The site on this target, a PF14213 domain protein from Fusobacterium, is awkward because it mixes two kinds of surface. Most of it is loop, with greasy and aromatic side chains exposed beside serines, a threonine and backbone groups that still want hydrogen-bond partners. A binder has to cover the greasy parts without leaving the polar parts unsatisfied. The binder here is a 79-residue helical miniprotein. All structures and effects below were computed, the effects from interface scores, and nothing was measured in an experiment.

Target sequence: MIYEIAKQYTKSPGIRTGKFSGEDFREKVLKNLISQLKEDEVLTINLDGGFGYSSSFLEEAFGGLVREYNYDKRELLQKLEFISNEEKGLPEDIRNYIKQANYKKSYEVL

Starting binder sequence: LGKGLSKKEREEVEEPIRIFIENHVDFDNMKEREEIVRLLARYLKKKFPSLDEEETAKVILERLLKAKKKKKAEEALNN

Co-folded model of the target and the binder:
């Protein structure tokens, strides 16, 4: 399964929240695509063709999967692949955002 | 903006700016807005090396703010 952000979402991604934001992309696109993946299926995100990505956009979109939906980090890293020939550092940045995100707290009042 | 670029190249600079403004005219947070403005300026500089990146960023921001003011005024007139 391949998703091309510049063709299917926007060429000009925003920031953490708001229009065309990392939050918006996560809620409207990523969550739905990941939920449709079969056990052995991979989602390939093509990052090329746009005007660039803020760290806020990428961290909220991908780290937010862990924080907001408790997706297992290892499983998520196995199910996501990236095409980023224009900005070769982005896939590793995204993987680090996933690894460093905190799981949704079960809040235990002390 | 686009000093030293052909007419065709200037149009190629303007299209990304138009898309950017269309997407982001409603931003209220100045710091975060500045971040994506700089990303677009870097993209344009990479594509057209004769551009000055800082001047390009200033022009993009000015146009975004002008577009925001215009949209806000139009909404007030339209009830």
């Amino acid at each position: 399964m391949i998703y091309e952000i510049a063709k299917q979402y926007t060429k000009s991604p925003g920031i953490r929240t708001g229009k065309f934001s990392g939050e918006d992309f996560r809620e409207k696109v990523l969550k739905n695509l990941i939920s449709q993946l079969k056990e052995d299926e991979v989602l390939t995100i093509n990052l090329d063709g746009g005007f660039g990505y803020s760290s806020s956009f990428l961290e909220e979109a991908f780290g937010g999967l862990v924080r907001e939906y408790n997706y297992d980090k290892r499983e998520l890293l196995q199910k996501l692949e990236f095409i980023s020939n224009e900005e070769k550092g982005l896939p590793e940045d995204i993987r680090n955002y996933i690894k460093q995100a905190n799981y949704k707290k079960s809040y235990e009042v002390l | 903006l686009g000093k030293g670029l052909s007419k065709k190249e200037r149009e190629e600079v303007e299209e990304p700016i138009r898309i950017f403004i269309e997407n982001h005219v409603d931003f209220d947070n100045m710091k975060e807005r500045e971040e994506i403005v700089r990303l677009l300026a870097r993209y344009l500089k990479k594509k057209f090396p004769s551009l000055d990146e800082e001047e390009t960023a200033k022009v993009i921001l000015e146009r975004l703010l002008k577009a925001k003011k215009k949209k806000k005024a139009e909404e007030a007139l339209n009830n």

In the starting model, helix 1 of the binder placed Pro16 and Ile19 against target Phe51, while Asn23 and His24 hydrogen-bonded around target Thr10 and Ser12. Helix 2 set Ile36 over target Gly14 and Ile15, Leu39 over Tyr53 and Ser54, and Leu40 and Tyr43 against Phe51. Each candidate below was built on the parent sequence, meaning the best design so far.

As for Ile19Met + Leu39Phe, the binder was predicted to end up binding much worse, so the parent sequence stayed. Ile19 (helix 1) had covered target Phe51, and Leu39 (helix 2) had covered Tyr53 and Ser54. Neither new side chain could be placed reliably, so the contacts don't explain the drop, and the two substitutions can't be separated.

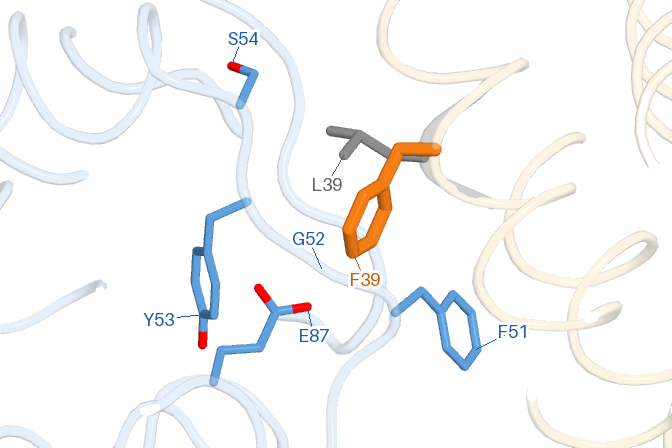
Leu39Phe laid onto the earlier design's pose, near target Phe51, Tyr53 and Ser54, with the old side chain gray, the new one orange and the target's residues blue. These views use one predicted model apiece and draw its polar contacts as dashes; the text follows the consensus of the predictions, so the two can differ.

Bottom line on Tyr43Arg: much poorer predicted binding, and the parent sequence was kept. Tyr43, on helix 2, had rested its ring on target Phe51. Arg43 still touched Phe51, and added a hydrogen bond to the backbone of Gly50 and salt bridges to Glu86 and Glu87. On paper that is a good trade for a positive charge. Presumably the new polar contacts didn't make up for the lost aromatic ring.

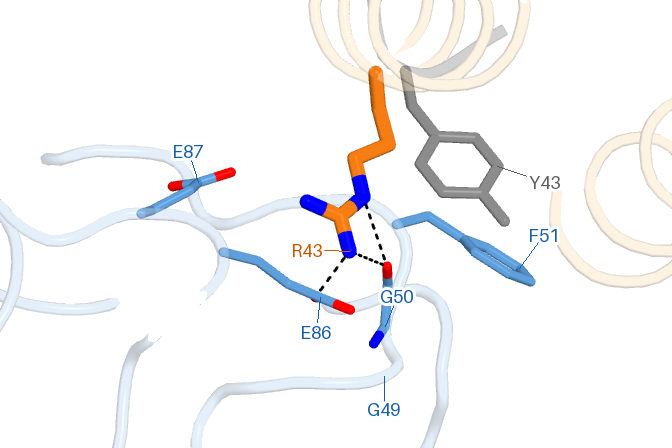
Tyr43Arg beside target Gly50, Phe51, Glu86 and Glu87.

When introduced into this binder, His24Tyr was predicted to impair binding to the target, and it was not carried forward. His24, on helix 1, had hydrogen-bonded to both the side chain and the backbone of target Ser12. Tyr24 bonded to the backbones of Ser12 and Gly14 and leaned on Lys19 and Phe20. Nearby, Asn23 lost its bond to the Ser12 backbone, and Leu39 lost Tyr53. The larger side chain probably disturbed its neighbors more than its own contacts repaid.

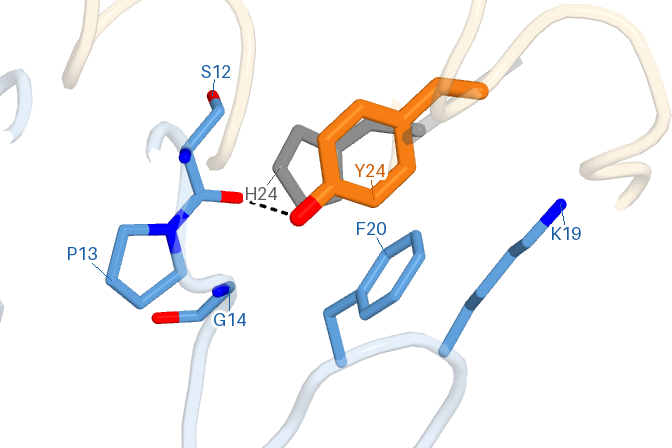
His24Tyr near target Ser12, Gly14, Lys19 and Phe20.

As a variant of the parent sequence, Phe20Arg + Ile36Val was predicted to be a much weaker binder of the target, so it was dropped. Phe20 (helix 1) had only grazed target Ser12; Arg20 hydrogen-bonded to Ser12 and to the backbone of Pro13. Ile36 (helix 2) had covered Gly14 and Ile15, whereas the smaller Val36 kept just a slight touch on Ile15. Asn23 also lost Thr10, and His24 lost the Ser12 backbone. Lost greasy contact at 36 may have contributed, but the pair can't be split.

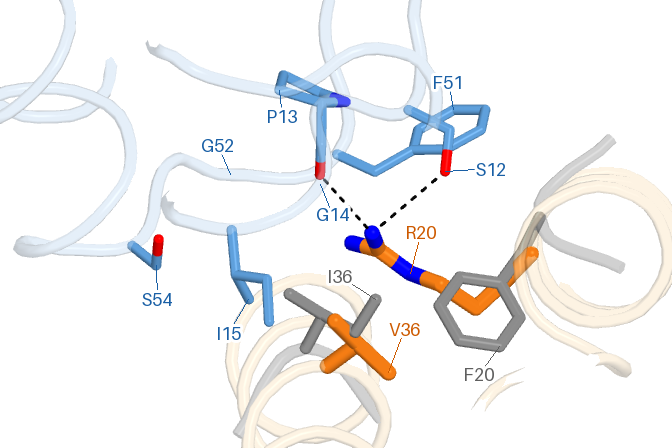
Phe20Arg and Ile36Val around target Ser12, Pro13, Gly14 and Ile15.

The Glu32Ile variant would presumably show predicted binding on par with the parent sequence, which was retained. Position 32, on helix 2, lay against target Ile15 with either side chain. Ile is the more natural partner for a greasy residue, yet the swap brought no predicted gain, perhaps because the contact itself hardly changed.

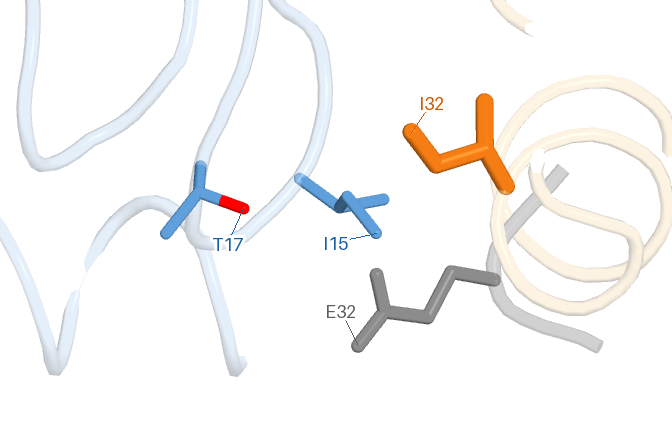
Glu32Ile beside target Ile15 and Thr17.

As for Glu22Arg + Glu32Ala, the binder was predicted to end up binding about as well as before, and the parent sequence stood. Glu22, on helix 1, had met target Lys19 only slightly, and Arg22 held no lasting contact, which fits two positive charges having little reason to pair. On helix 2, Ala32 still touched Ile15. Glu35 lost its contact with Ser54, at no visible cost.

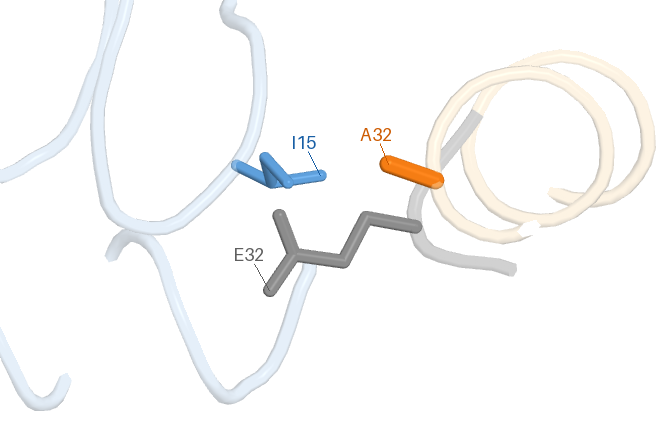
Glu32Ala beside target Ile15.

Bottom line on Phe27Arg + Leu40Val: predicted binding essentially unaffected, with no change of parent. Phe27, in the loop after helix 1, had covered target Ile15; Arg27 still did, and hydrogen-bonded to the backbone of Thr17. On helix 2, Leu40 had rested on Phe51, and the shorter Val40 lost that contact. One change may have offset the other, but the pair doesn't show it.

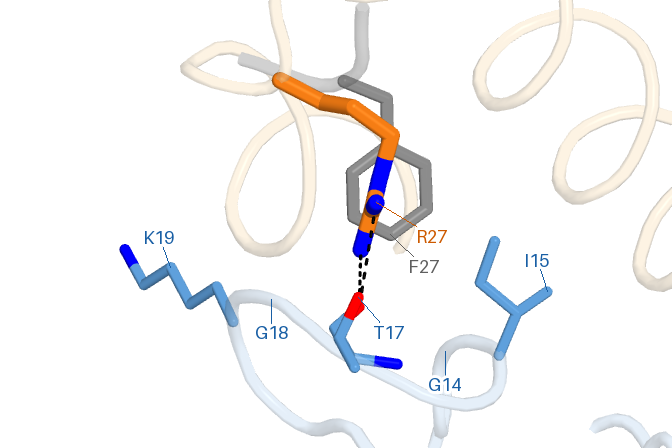
Phe27Arg near target Ile15, Thr17 and Lys19.

When introduced into this binder, Leu39Trp was predicted to impair binding to the target severely, so Leu39 remained. This helix 2 side chain had covered target Tyr53 and Ser54. Trp39 could not be placed with confidence. Its bulk may not fit there, though the model gives no contacts to confirm that.

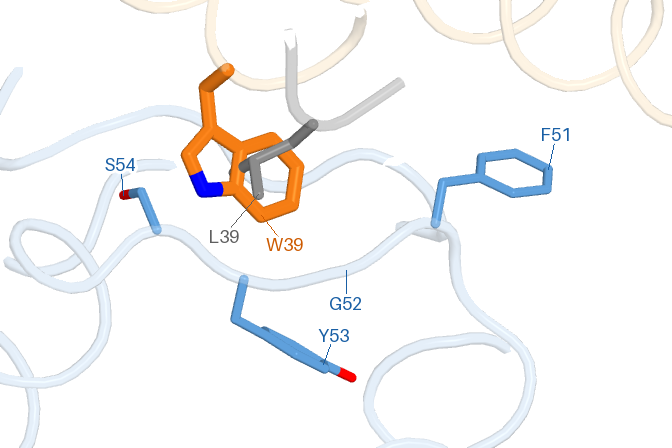
Leu39Trp near target Phe51, Gly52, Tyr53 and Ser54.

As a variant of the parent sequence, Pro16Gln + Leu40Arg was predicted to be a far weaker binder of the target, and it went no further. Pro16 on helix 1 and Leu40 on helix 2 had both rested on target Phe51. Neither replacement settled into a reliable position. Putting two polar side chains, one of them charged, around an aromatic ring is a plausible reason for the loss.

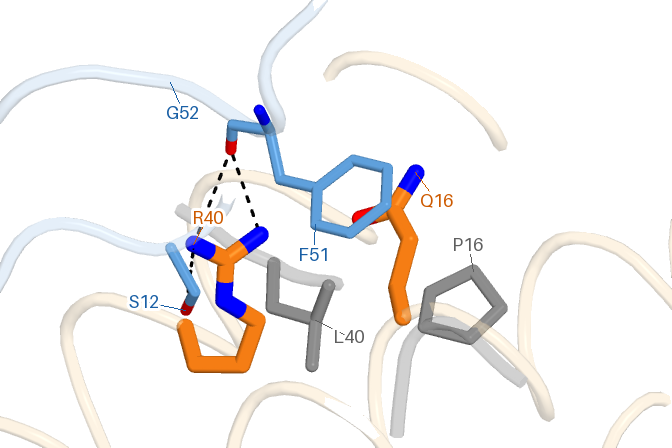
Pro16Gln and Leu40Arg around target Ser12, Phe51 and Gly52.

The Asn23Leu variant was predicted to show much weaker binding than the parent sequence, which was kept. On helix 1, Asn23 had hydrogen-bonded to target Thr10 and to the backbone of Ser12 while resting on Phe20. Leu23 touched Ser12 and Phe20 but can't hydrogen-bond through its side chain. A greasy residue beside those polar groups is the likely problem.

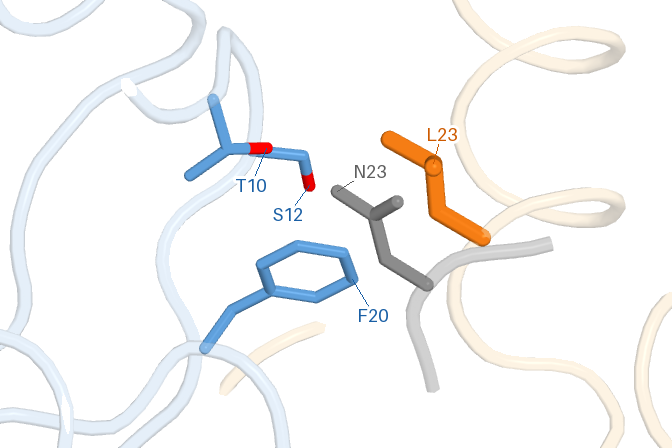
Asn23Leu near target Thr10, Ser12 and Phe20.

As for Glu35Leu + Leu40Asn, the binder was predicted to end up binding worse, and the parent sequence held. Both positions are on helix 2. Glu35 had touched target Ser54, while Leu35 found no lasting partner; Leu40 had rested on Phe51, which Asn40 only grazed. Polar Asn is a poorer match for that ring, though the share of each substitution is unknown.

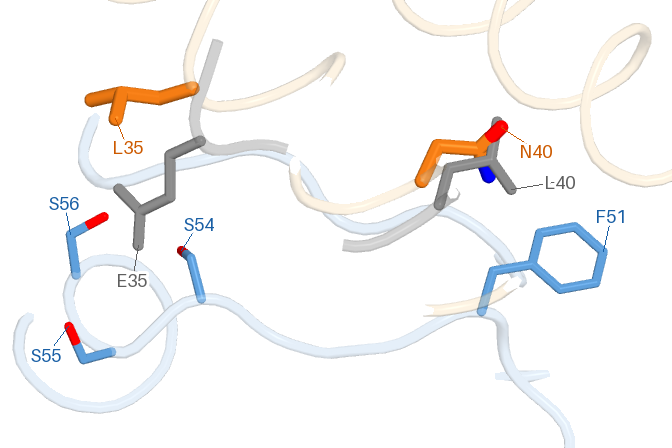
Glu35Leu and Leu40Asn near target Phe51, Ser54 and Ser55.

Bottom line on Asn23Ser: improved predicted binding, and Ser23 entered the parent sequence. Oddly, Ser23 gave up both hydrogen bonds, to target Thr10 and to the Ser12 backbone, and kept only its contact with Phe20. The contacts don't explain the gain. What can be said is that a small polar side chain was tolerated here.

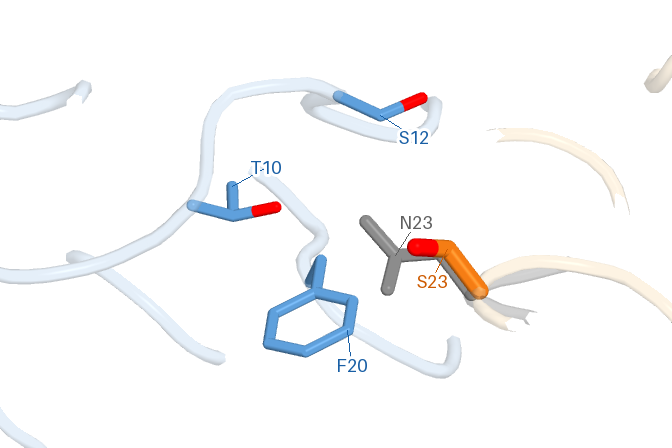
Asn23Ser near target Thr10, Ser12 and Phe20.

When introduced into this binder, now carrying Ser23, Phe20Leu was predicted to impair binding to the target, and Phe20 stayed. From helix 1, Phe20 had lightly met target Ser12 and Phe51; Leu20 kept only the light touch on Ser12. Losing the aromatic ring near Phe51 may account for it.

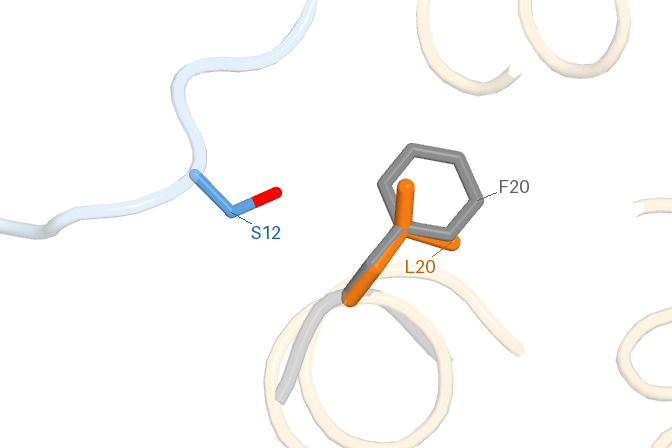
Phe20Leu beside target Ser12.

As a variant of the parent sequence, Pro16Asp + Phe20Leu was predicted to be an equally effective binder of the target, so nothing was carried forward. Asp16 still lay against target Phe51, and Leu20 kept light contact with both Ser12 and Phe51. Ile19 also picked up Lys11, and Leu39 picked up Gly52. Since Phe20Leu alone had looked harmful, Asp16 may have compensated, perhaps through its negative charge near Lys11.

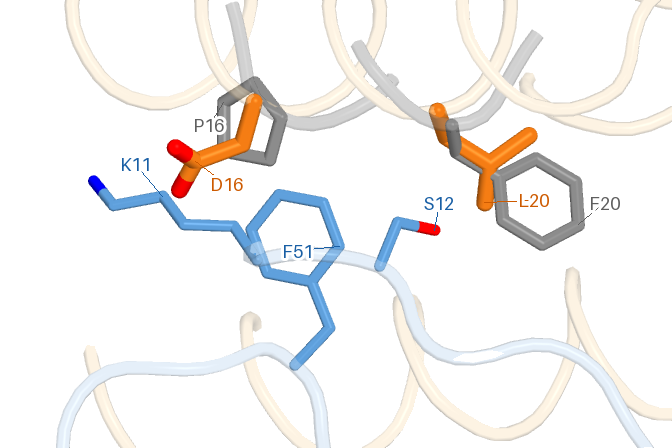
Pro16Asp and Phe20Leu near target Lys11, Ser12 and Phe51.

The Ser23Asn + Glu62Lys variant was predicted to show weaker binding than the parent sequence, which kept Ser23. Asn23 regained its hydrogen bonds to target Thr10 and the Ser12 backbone. Position 62, on helix 3, had no lasting target contact before or after. The interface therefore doesn't explain the loss, and the charge reversal at 62 can't be ruled in or out.

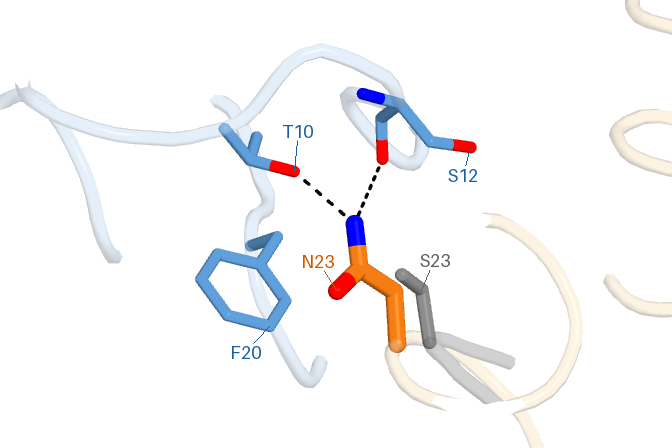
Ser23Asn near target Thr10, Ser12 and Phe20.

As for Phe27Leu + Ile36Leu, the binder was predicted to end up binding better, and both substitutions joined the parent sequence. In this parent, loop residue 27 had no steady target contact as Phe, nor did it as Leu. On helix 2, Ile36 had met target Gly14, and Leu36 covered Gly14 and Ile15. The backbone of Glu22 also gained a hydrogen bond to Lys19. Fuller greasy cover at 36 is a reasonable guess, but the pair was never separated.

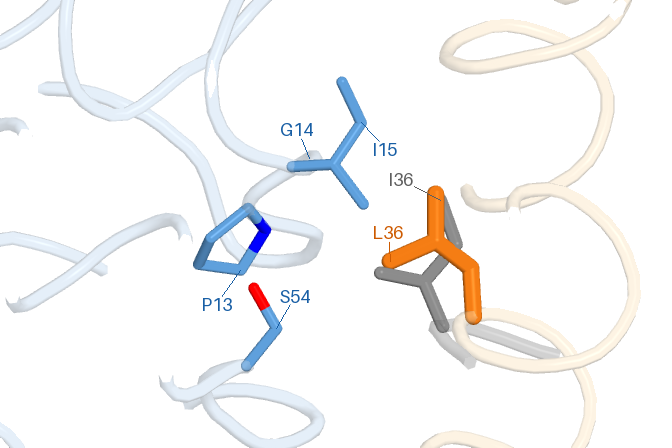
Ile36Leu near target Pro13, Gly14, Ile15 and Ser54.

Bottom line on Glu35Asp + Leu36Asn: poorer predicted binding, and the parent sequence was unchanged. Leu36 had covered target Gly14 and Ile15, while Asn36 only brushed them and Pro13. Asp35, one carbon shorter than Glu, lost its light touch on Ser54. The Glu22 backbone bond to Lys19 went too. Polar Asn against Ile15 is a likely contributor, not a proven one.

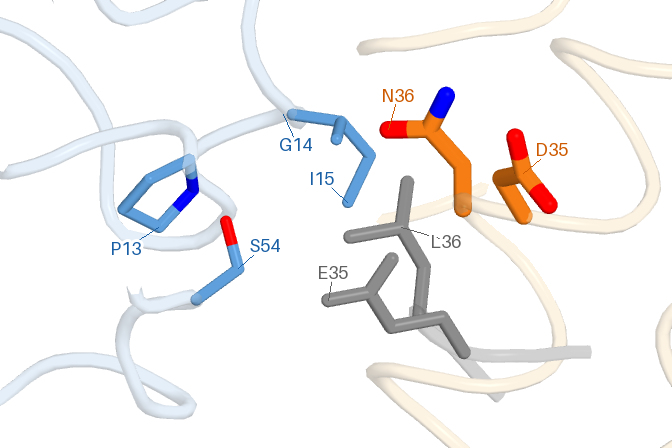
Glu35Asp and Leu36Asn near target Pro13, Gly14, Ile15 and Ser54.

When introduced into this binder, Pro16Ser + Ser23Asn was predicted to improve binding to the target, and both were carried forward. On helix 1, Ser16 kept the contact with target Phe51 that Pro16 had made. Asn23 again hydrogen-bonded to Thr10 and the Ser12 backbone while touching Phe20. Those restored bonds may have helped, but the same reversion had come with a predicted loss beside Glu62Lys, so the credit stays open.

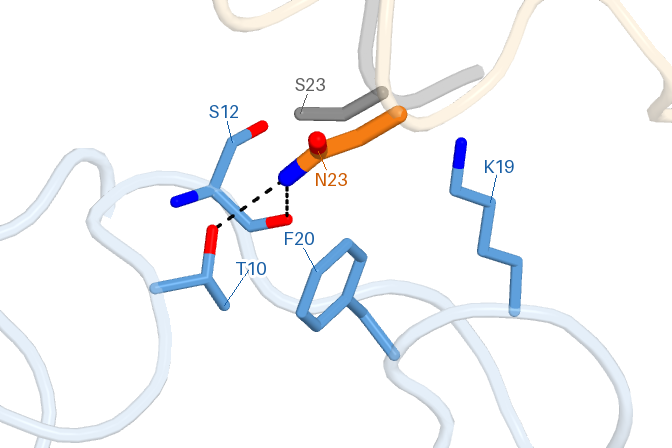
Ser23Asn near target Thr10, Ser12, Lys19 and Phe20.

As a variant of the parent sequence, Leu39Ala was predicted to be a much weaker binder of the target, and it was rejected. Ala39 still touched target Ser54 but lost Tyr53. Glu35 gained hydrogen bonds to the side chain and backbone of Ser56, while Asn23 lost both of its own. The small Ala side chain probably left too much of the greasy surface uncovered.

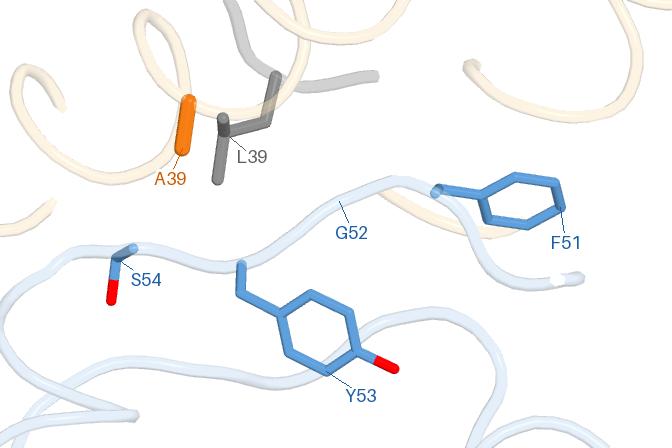
Leu39Ala near target Phe51, Gly52, Tyr53 and Ser54.

The overall best was therefore the Pro16Ser + Ser23Asn candidate, predicted to bind far better than the start. It differs from the start by Pro16Ser, Phe27Leu and Ile36Leu, with Asn23 back in place.

Final binder sequence: LGKGLSKKEREEVEESIRIFIENHVDLDNMKEREELVRLLARYLKKKFPSLDEEETAKVILERLLKAKKKKKAEEALNN

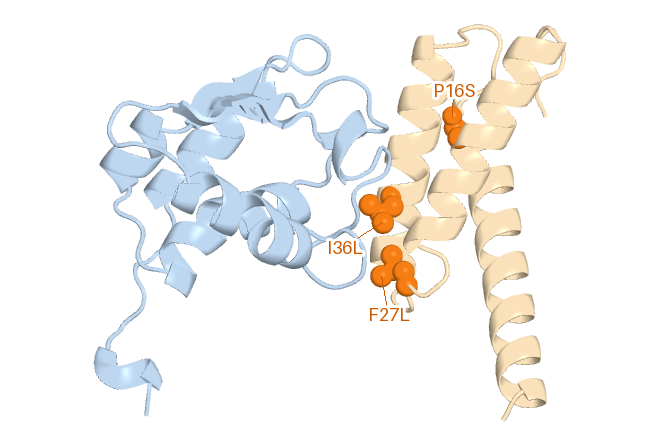
The whole final complex, with the target pale blue, the binder pale orange and the side chains that differ from the start as orange spheres.

So what does this target want from a binder? The clearest demand is at 39: the predictions favor Leu over target Tyr53 and Ser54, since Ala and Trp each carried a large predicted cost alone, and Phe did so alongside Ile19Met. At 43 they favor Tyr against Phe51 over Arg, even with salt bridges on offer. At 36, a greasy side chain that covers Gly14 and Ile15 looks best, with Leu the leading choice, though every test there was paired.

Around Thr10 and Ser12, the predictions favor a small, polar side chain at position 23. Asn and Ser each did well in some backgrounds, and Leu did badly. His24 looks worth keeping over Tyr, and Phe20 over Leu unless something compensates.

Position 16 tolerated Ser and possibly Asp against Phe51. At 40, Leu is the safe choice: Arg and Asn came with predicted losses, Val with none, all in pairs. Position 32 looks permissive. Above all, the predictions favor avoiding two things: trading greasy cover of Phe51, Tyr53 or Ile15 for polar contacts, and putting a greasy side chain at 23.